An arginine on a loop near the N-terminus of the target, a bacterial acetyltransferase, reached between the two variable domains of an antibody Fv in the starting model. All structures and binding effects described here were predicted by computation, and none was measured experimentally.

Target sequence: MFMKDKRSGNLIRVDELSKLASPHETSVAGHRQAGEEEQDREAFDKSDLTFPSGEALPRCWVDASYQLRQRTG

Starting Fv: VH: EVKLVESGGGLVKPGGSLKLSCAASGFTFSKYAMSWVRQTPEKRLEWVATINTFGFVSYSLDSVKGRFTFFRDNARNTLYLQMSSLRSEDTAMYFCSRIDSRRGADYWGQGTLVTVSS VL: DVLMTQTPLSLPVGLGDQASISCRSSQSLLEYNGNNDLEWYLQKPGQSPKLLIYKASKRASGVPDRFSGSGSGTDFTLKISRVEAEDLGVYYCFQYSEDSRTFGGGTKLEIK

The two are predicted to dock like this:
């Protein structure tokens, strides 16, 4: 799955979709794209990632407390 | 040694056009997003554009949309800015910079001066 | 766009003094993981800007440890613990939250 780095606009191929979608993970492994060349695997902070469209990650993917807000209700 | 050298600046009348270049050396150009940043005579800094490693423009300043075109040639290690319909408010020193995605704009050129005046 | 307000506009200091520069944003720059989308740049006289601090508090390569960034959300501070002559120039904060990219107006650090 391709994501975008917010600061640079570079595309990143994410290895671990389950970690990308888990609110308990703050980072994911992936490969930055440098033109047509894929770079070595590295960790990316999820707060630096958007979808290629520019849309932010869903709250339920980044905020563990989002799922817990309804405990008192 | 990372080096960025801007060129193509000059004096131009309103409505005119200029093409700026940024020649890069000392690093693998195709691995880095690049940017244009300008500094007005009042010393204000404005982030003009970010161009990713594919040449996609991931950000551009609203006031220049439709007038400025940004592109890069990775084979020539060169970043470009084509300006058209220039206005007096486009008068500035234009810098190119390299974007480290983790650390920001870590290397900058010396700038090239664009003056838009009657 | 996110408005960045720097104070003071000019900061006269003696060599060896501590200096403190403030930057305030019109929107929170804080991410869920505690990082802030804020950078500090120094432009020395006659030079291009240079990156000093990224993620609000992390020093860029080669930046002396007398520079420290702090703050979160909307209020940020750059401190210089012992000002040296090479620290003189104009300091700019910069934010890249969402699809906005804006600098503060600058703070000129100068000898009193």

Residues are numbered sequentially along each chain, and antibody residues are marked VH or VL. The arginine, target R7, lay against VH W47, VH I99 and VL Y96, with a salt bridge to VL E39 and a hydrogen bond to VL Y41. VH also covered target S8 to L11 and R32 to G35, while VL faced target K6 and D45 to D48. Each design was made from the best so far, the incumbent, and compared with it.

The first design, VH S101A, altered a CDR-H3 serine that only grazed target D5, R7, S8 and R32. Predicted binding was essentially unchanged, and the starting Fv remained the incumbent. Alanine made similarly faint contact, suggesting that the hydroxyl had contributed little.

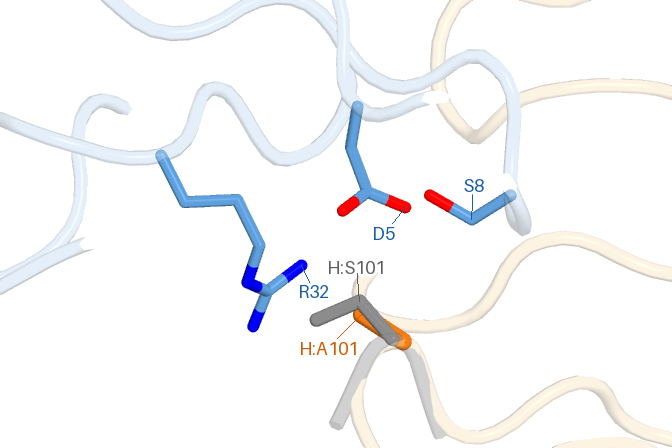
VH S101A beside target D5, S8 and R32, with the old side chain gray, the new one orange and target residues blue. In every panel, a dashed line is a polar contact in that particular model; the description keeps to bonds found in a majority of the models.

VH T53Q replaced a CDR-H2 threonine that rested on target A34 and hydrogen-bonded to target N10 and the backbone of Q33 and G35. Predicted binding was greatly reduced. The variant could not be placed reliably, so its contacts were unknown, but a longer, more flexible side chain probably could not reproduce such short-range bonds.

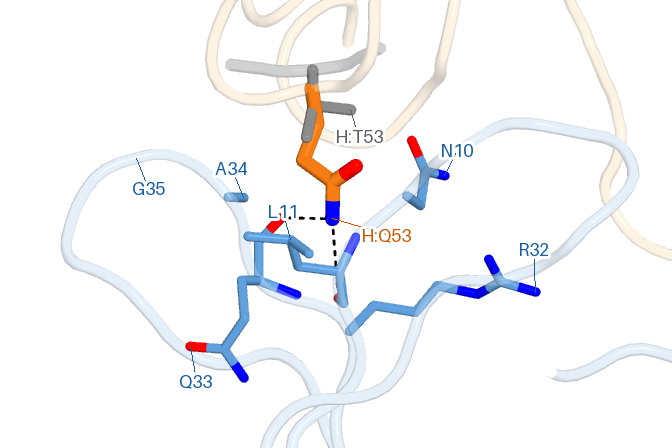
VH T53Q with target N10, Q33, A34 and G35.

Next door, VH F54T removed a ring that lay against target L11, Q33 and G35. This left predicted binding about the same, and the incumbent stood. Threonine kept only the contact with G35, so the broad aromatic surface appeared dispensable.

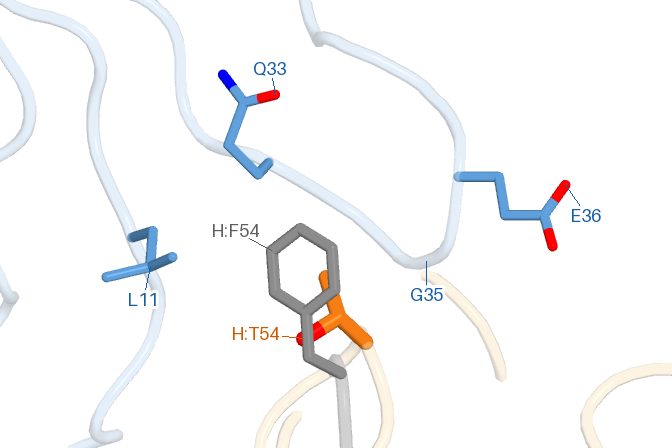
VH F54T with target L11, Q33, G35 and E36.

In CDR-L2, VL K55L exchanged a lysine that formed a salt bridge with target D48. Predicted binding was reduced. No dependable pose emerged, though the likely cost was leaving the carboxylate beside a hydrocarbon that could not pair with it.

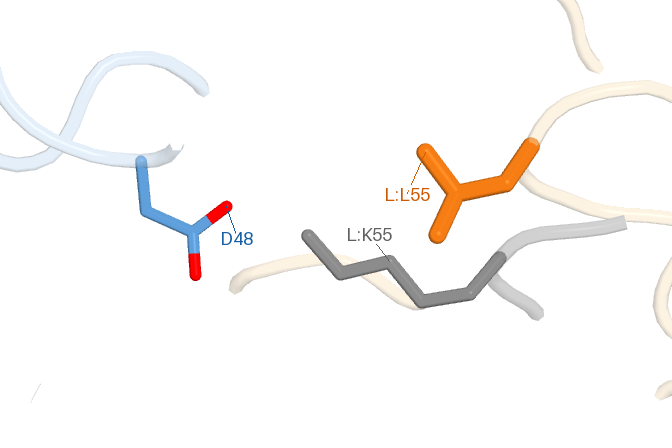
VL K55L opposite target D48.

VH S101D returned to the serine loosely surrounded by target D5, R7, S8 and R32. Predicted binding improved, and this design became the incumbent. The aspartate hydrogen-bonded to target S8 and N10 and formed a salt bridge with R32, while VH S58 gained a bond to the S8 backbone. A short carboxylate apparently made use of nearby donors that serine and alanine had not engaged, outweighing its closeness to the like charge of target D5.

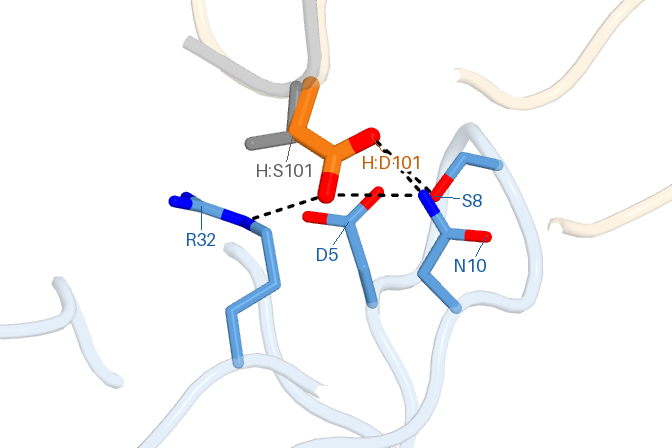
VH S101D among target D5, S8, N10 and R32.

The next design combined VH D101E/G104M with VL N33P/R101V. Besides the new aspartate, it altered a VH glycine at the edge of target R7, a VL asparagine bonded to target D45 and S47, and a VL arginine bonded to the target K6 backbone. The combination reduced predicted binding and gave no trustworthy pose. Lost hydrogen bonds or crowding near R7 could have been responsible, but no substitution could be singled out.

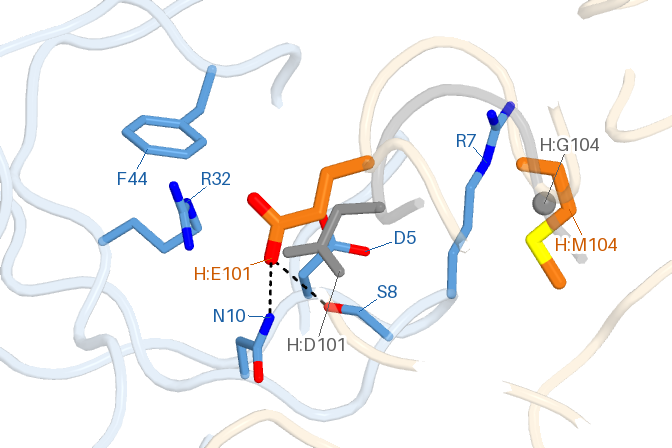
VH D101E/G104M with target D5, R7, S8, N10 and R32.

VH I99Y enlarged a CDR-H3 residue that, in the incumbent, only brushed target R7 and S8. Predicted binding was reduced. Tyrosine made fuller contact with both, but R7 lost its salt bridge to VL E39 and its hydrogen bond to VL Y41. The ring seemed to gain its contacts at the expense of the arginine's polar partners.

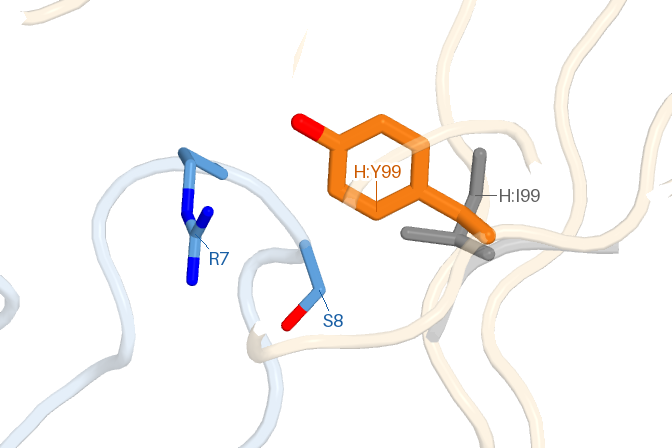
VH I99Y beside target R7 and S8.

VH F54S/D101Q was then joined with VL N33Y/Y96G. The VH phenylalanine had touched target L11, Q33, G35 and E36, and the aspartate had bonded to S8, N10 and R32; in VL, the asparagine had bonded to target D45 and S47, and the tyrosine had flanked R7. Together the substitutions reduced predicted binding. The new VL Y33 spread over target T26, K46, S47 and V62, but VH S54 scarcely reached the target, VH Q101 merely leaned on D5, and VL G96 made no lasting contact. These losses plausibly outweighed the added surface.

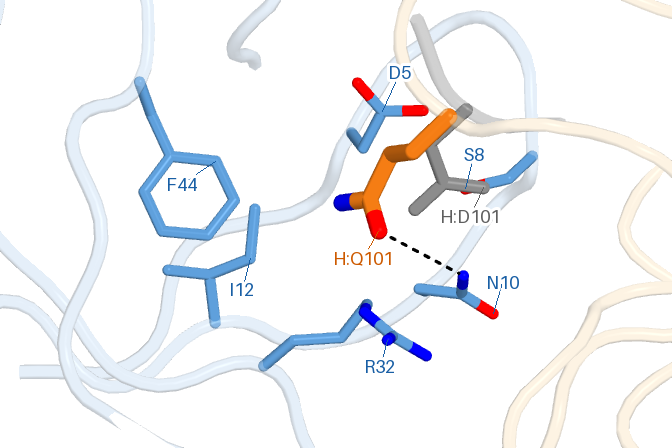
VH D101Q with target D5, S8, N10 and R32.

Another design paired VH G104R with VL N33V/F94Y/E98L. The VH glycine and VL phenylalanine had been marginal neighbors of target R7, the VL asparagine had bonded to target D45 and S47, and the VL glutamate had no persistent partner. Predicted binding was again reduced, and the pose was too uncertain to interpret. Valine could not supply the asparagine's side-chain bonds, and a new arginine might have repelled R7, but neither effect was isolated.

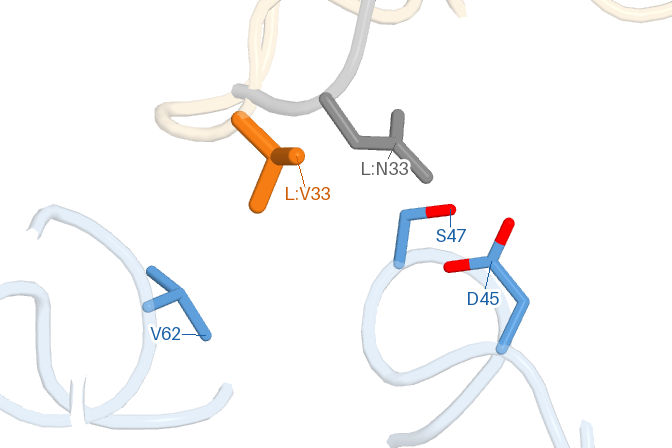
VL N33V with target D45, S47 and V62.

VL E31R reversed the charge of a CDR-L1 glutamate that formed a salt bridge with target K6 and touched S47. The reversal improved predicted binding and became the incumbent. Arginine formed a salt bridge with target D48 and hydrogen-bonded to both the side chain and backbone of S47. Its reach and multiple donors probably suited this acidic, polar patch well enough to offset a positive charge near K6.

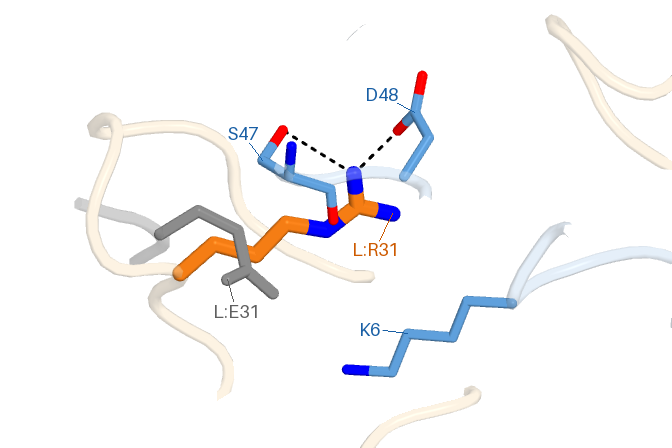
VL E31R with target K6, S47 and D48.

VH D101F put an aromatic ring in place of the aspartate that sat near target D5 and hydrogen-bonded to S8 and N10. Predicted binding was reduced. Phenylalanine lay against target R32 but could make neither bond, and VL R31 also lost its salt bridge with target D48. Of the residues tried alone here, only aspartate had helped, which pointed to polar complementarity rather than bulk.

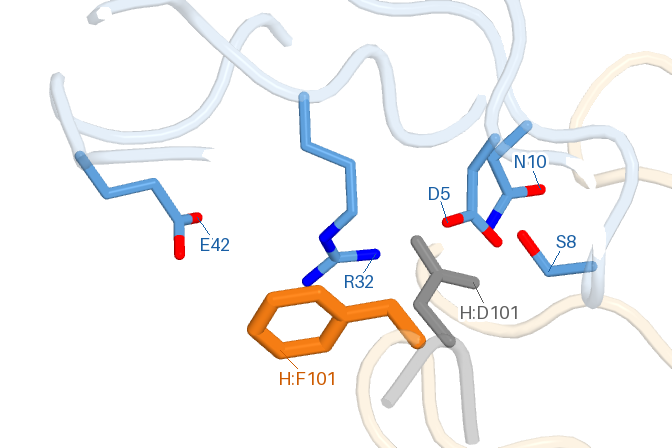
VH D101F with target D5, S8, N10 and R32.

VH N52Y/F54V came together with VL Y32V/F94M. The VH asparagine had bonded to the target G9 backbone, with the VH phenylalanine against G35 and E36; the VL tyrosine had bonded to the target K46 and S47 backbone and touched V62, while the VL phenylalanine skirted R7. A large reduction in predicted binding followed, with no credible pose. Tyrosine may have been too big for the space beside G9, although the lost bonds of VL Y32 offered another explanation.

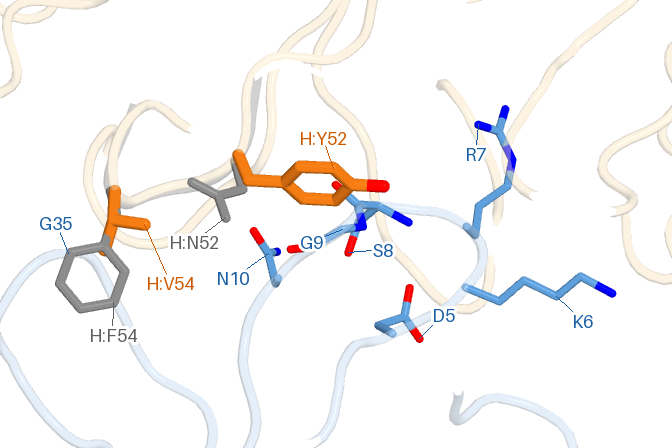
VH N52Y/F54V, overlaid on the incumbent's pose, with target S8, G9, N10 and G35.

VH F54L was combined with VL N35K/E98V/R101Q. The VH phenylalanine had contacted target G35 and E36; in VL, the asparagine had only skimmed target D45 and S47, the glutamate had grazed K6, and the arginine had bonded to the K6 backbone. Predicted binding was improved, and the whole set passed into the incumbent. VH L54 touched target L11 as well as G35 and E36, and VH S30 gained a backbone bond to G35. VL K35 formed salt bridges with target D45 and D48 and bonded to S47, VL V98 met target G54, and VL Q101 lay lightly by R7. Better charge matching and a closer nonpolar fit might both have contributed.

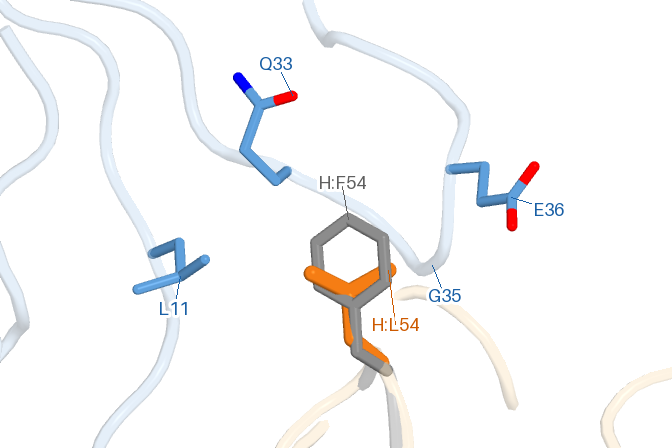
VH F54L with target L11, Q33, G35 and E36.

VL K35Q neutralized the lysine just introduced against target D45, S47 and D48. Predicted binding was effectively unchanged, and the incumbent kept its lysine. Glutamine preserved the hydrogen bond to S47 without the salt bridges, so those bridges were unlikely to explain the preceding gain by themselves.

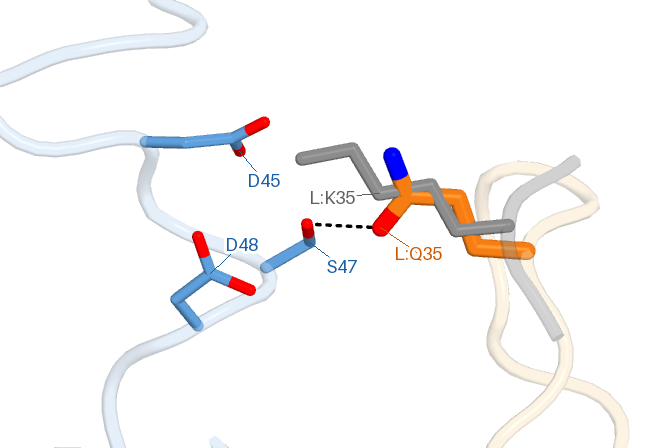
VL K35Q with target D45, S47 and D48.

In CDR-H1, VH S30T added a methyl group to a residue whose backbone bonded to that of target G35. With predicted binding about the same, the substitution was not carried forward. The bond persisted, as might be expected of a main-chain interaction.

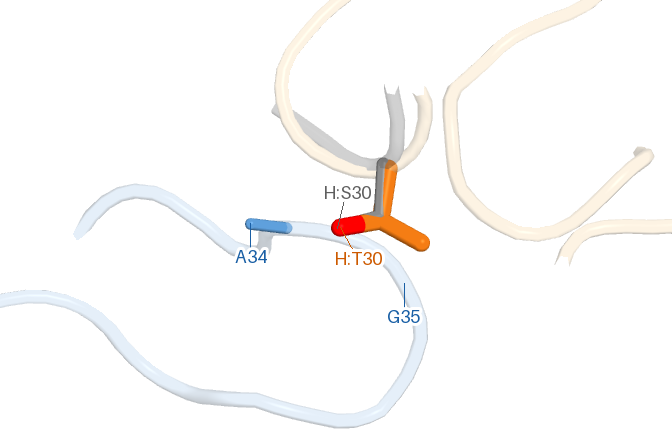
VH S30T beside target A34 and G35.

VL Y96H substituted a smaller, more polar ring for the CDR-L3 tyrosine lying against target K6 and R7. Predicted binding was sharply reduced. Histidine still touched R7, but the pose shifted: VH W47 lost R7, VH S30 lost target G35, and CDR-H2 formed new bonds to the K6 and S8 backbone. The tyrosine had probably helped to hold the target loop in register.

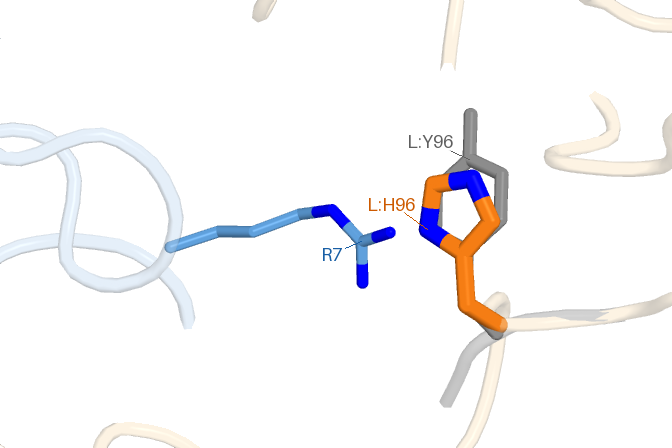
VL Y96H beside target R7, with the earlier binder overlaid on the variant's pose.

VH A33T/D100P was tried with VL Y32V/F94Y. The VH alanine had rested on target S8, the VH aspartate and VL phenylalanine had bordered R7, and the VL tyrosine had bonded to the target S47 backbone and touched V62. Here too predicted binding was greatly reduced. VH T33 bonded to target S8 and N10, but VH T50, N52 and D101 lost contacts with that pair. VL V32 kept only V62, VH P100 had no steady contact, and VL Y94 remained peripheral. Crowding at S8, loss of the S47 bond or a proline-constrained loop could each have mattered.

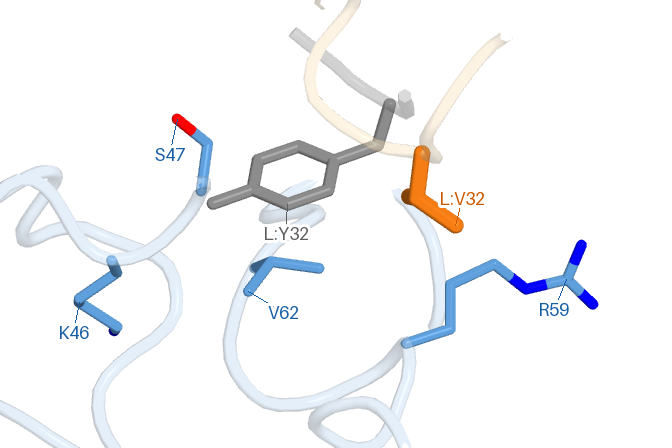
VL Y32V with target K46, S47, R59 and V62.

VH A33N changed only the alanine against target S8. It caused a large reduction in predicted binding. Asparagine bonded to target N10 and the S8 backbone, yet VH W47 lost R7, VH T50 lost S8, and VH N52 lost its bond to G9. As with threonine, a larger side chain seemed to disturb its neighbors, and the new hydrogen bonds did not compensate.

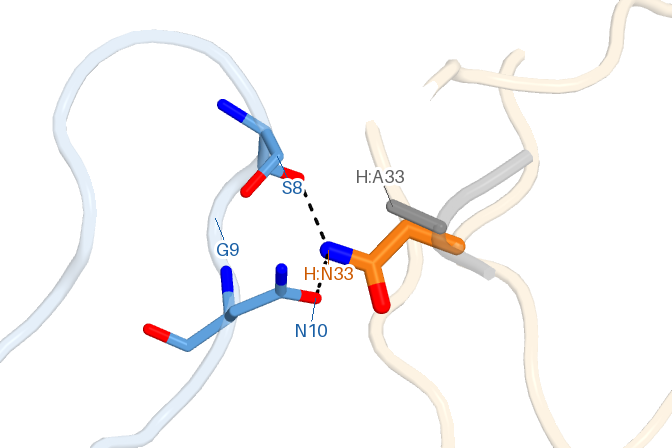
VH A33N with target S8, G9 and N10.

The best design overall carried VH F54L/S101D and VL E31R/N35K/E98V/R101Q. Its predicted binding was greatly improved over the start, although the modelled interface was only moderately certain.

Final Fv: VH: EVKLVESGGGLVKPGGSLKLSCAASGFTFSKYAMSWVRQTPEKRLEWVATINTLGFVSYSLDSVKGRFTFFRDNARNTLYLQMSSLRSEDTAMYFCSRIDDRRGADYWGQGTLVTVSS VL: DVLMTQTPLSLPVGLGDQASISCRSSQSLLRYNGKNDLEWYLQKPGQSPKLLIYKASKRASGVPDRFSGSGSGTDFTLKISRVEAEDLGVYYCFQYSVDSQTFGGGTKLEIK

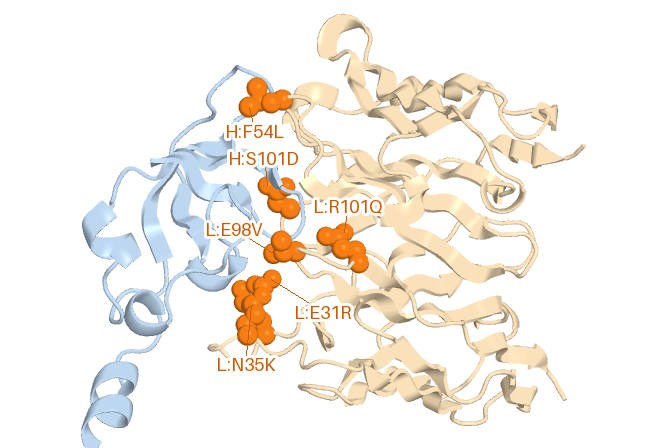
The final complex, with the target pale blue, the binder pale orange and side chains that differ from the start shown as orange spheres.

The predictions favored a binder that held the target's K6 to N10 loop closely without crowding it. That meant tyrosine at VL 96 against K6 and R7, an undisturbed VL E39 salt bridge to R7, isoleucine rather than tyrosine at VH 99, and a small alanine at VH 33 beside S8. Threonine at VH 53 and aspartate at VH 101 supplied short polar side chains, the former for the target's Q33 to G35 backbone and the latter for S8, N10 and R32. VH N52 and VL Y32 were retained for their bonds to the target backbone, though neither was tested alone.

Against target S47 and D48, the predictions favored long, positive side chains, with arginine at VL 31 and lysine at VL 55, while neutral glutamine sufficed at VL 35. VH 30 and VH 54 each tolerated threonine. The changes to avoid were added bulk around R7 and S8, a longer side chain at VH 53, and hydrophobic replacements for the charged residues at VH 101 and VL 55.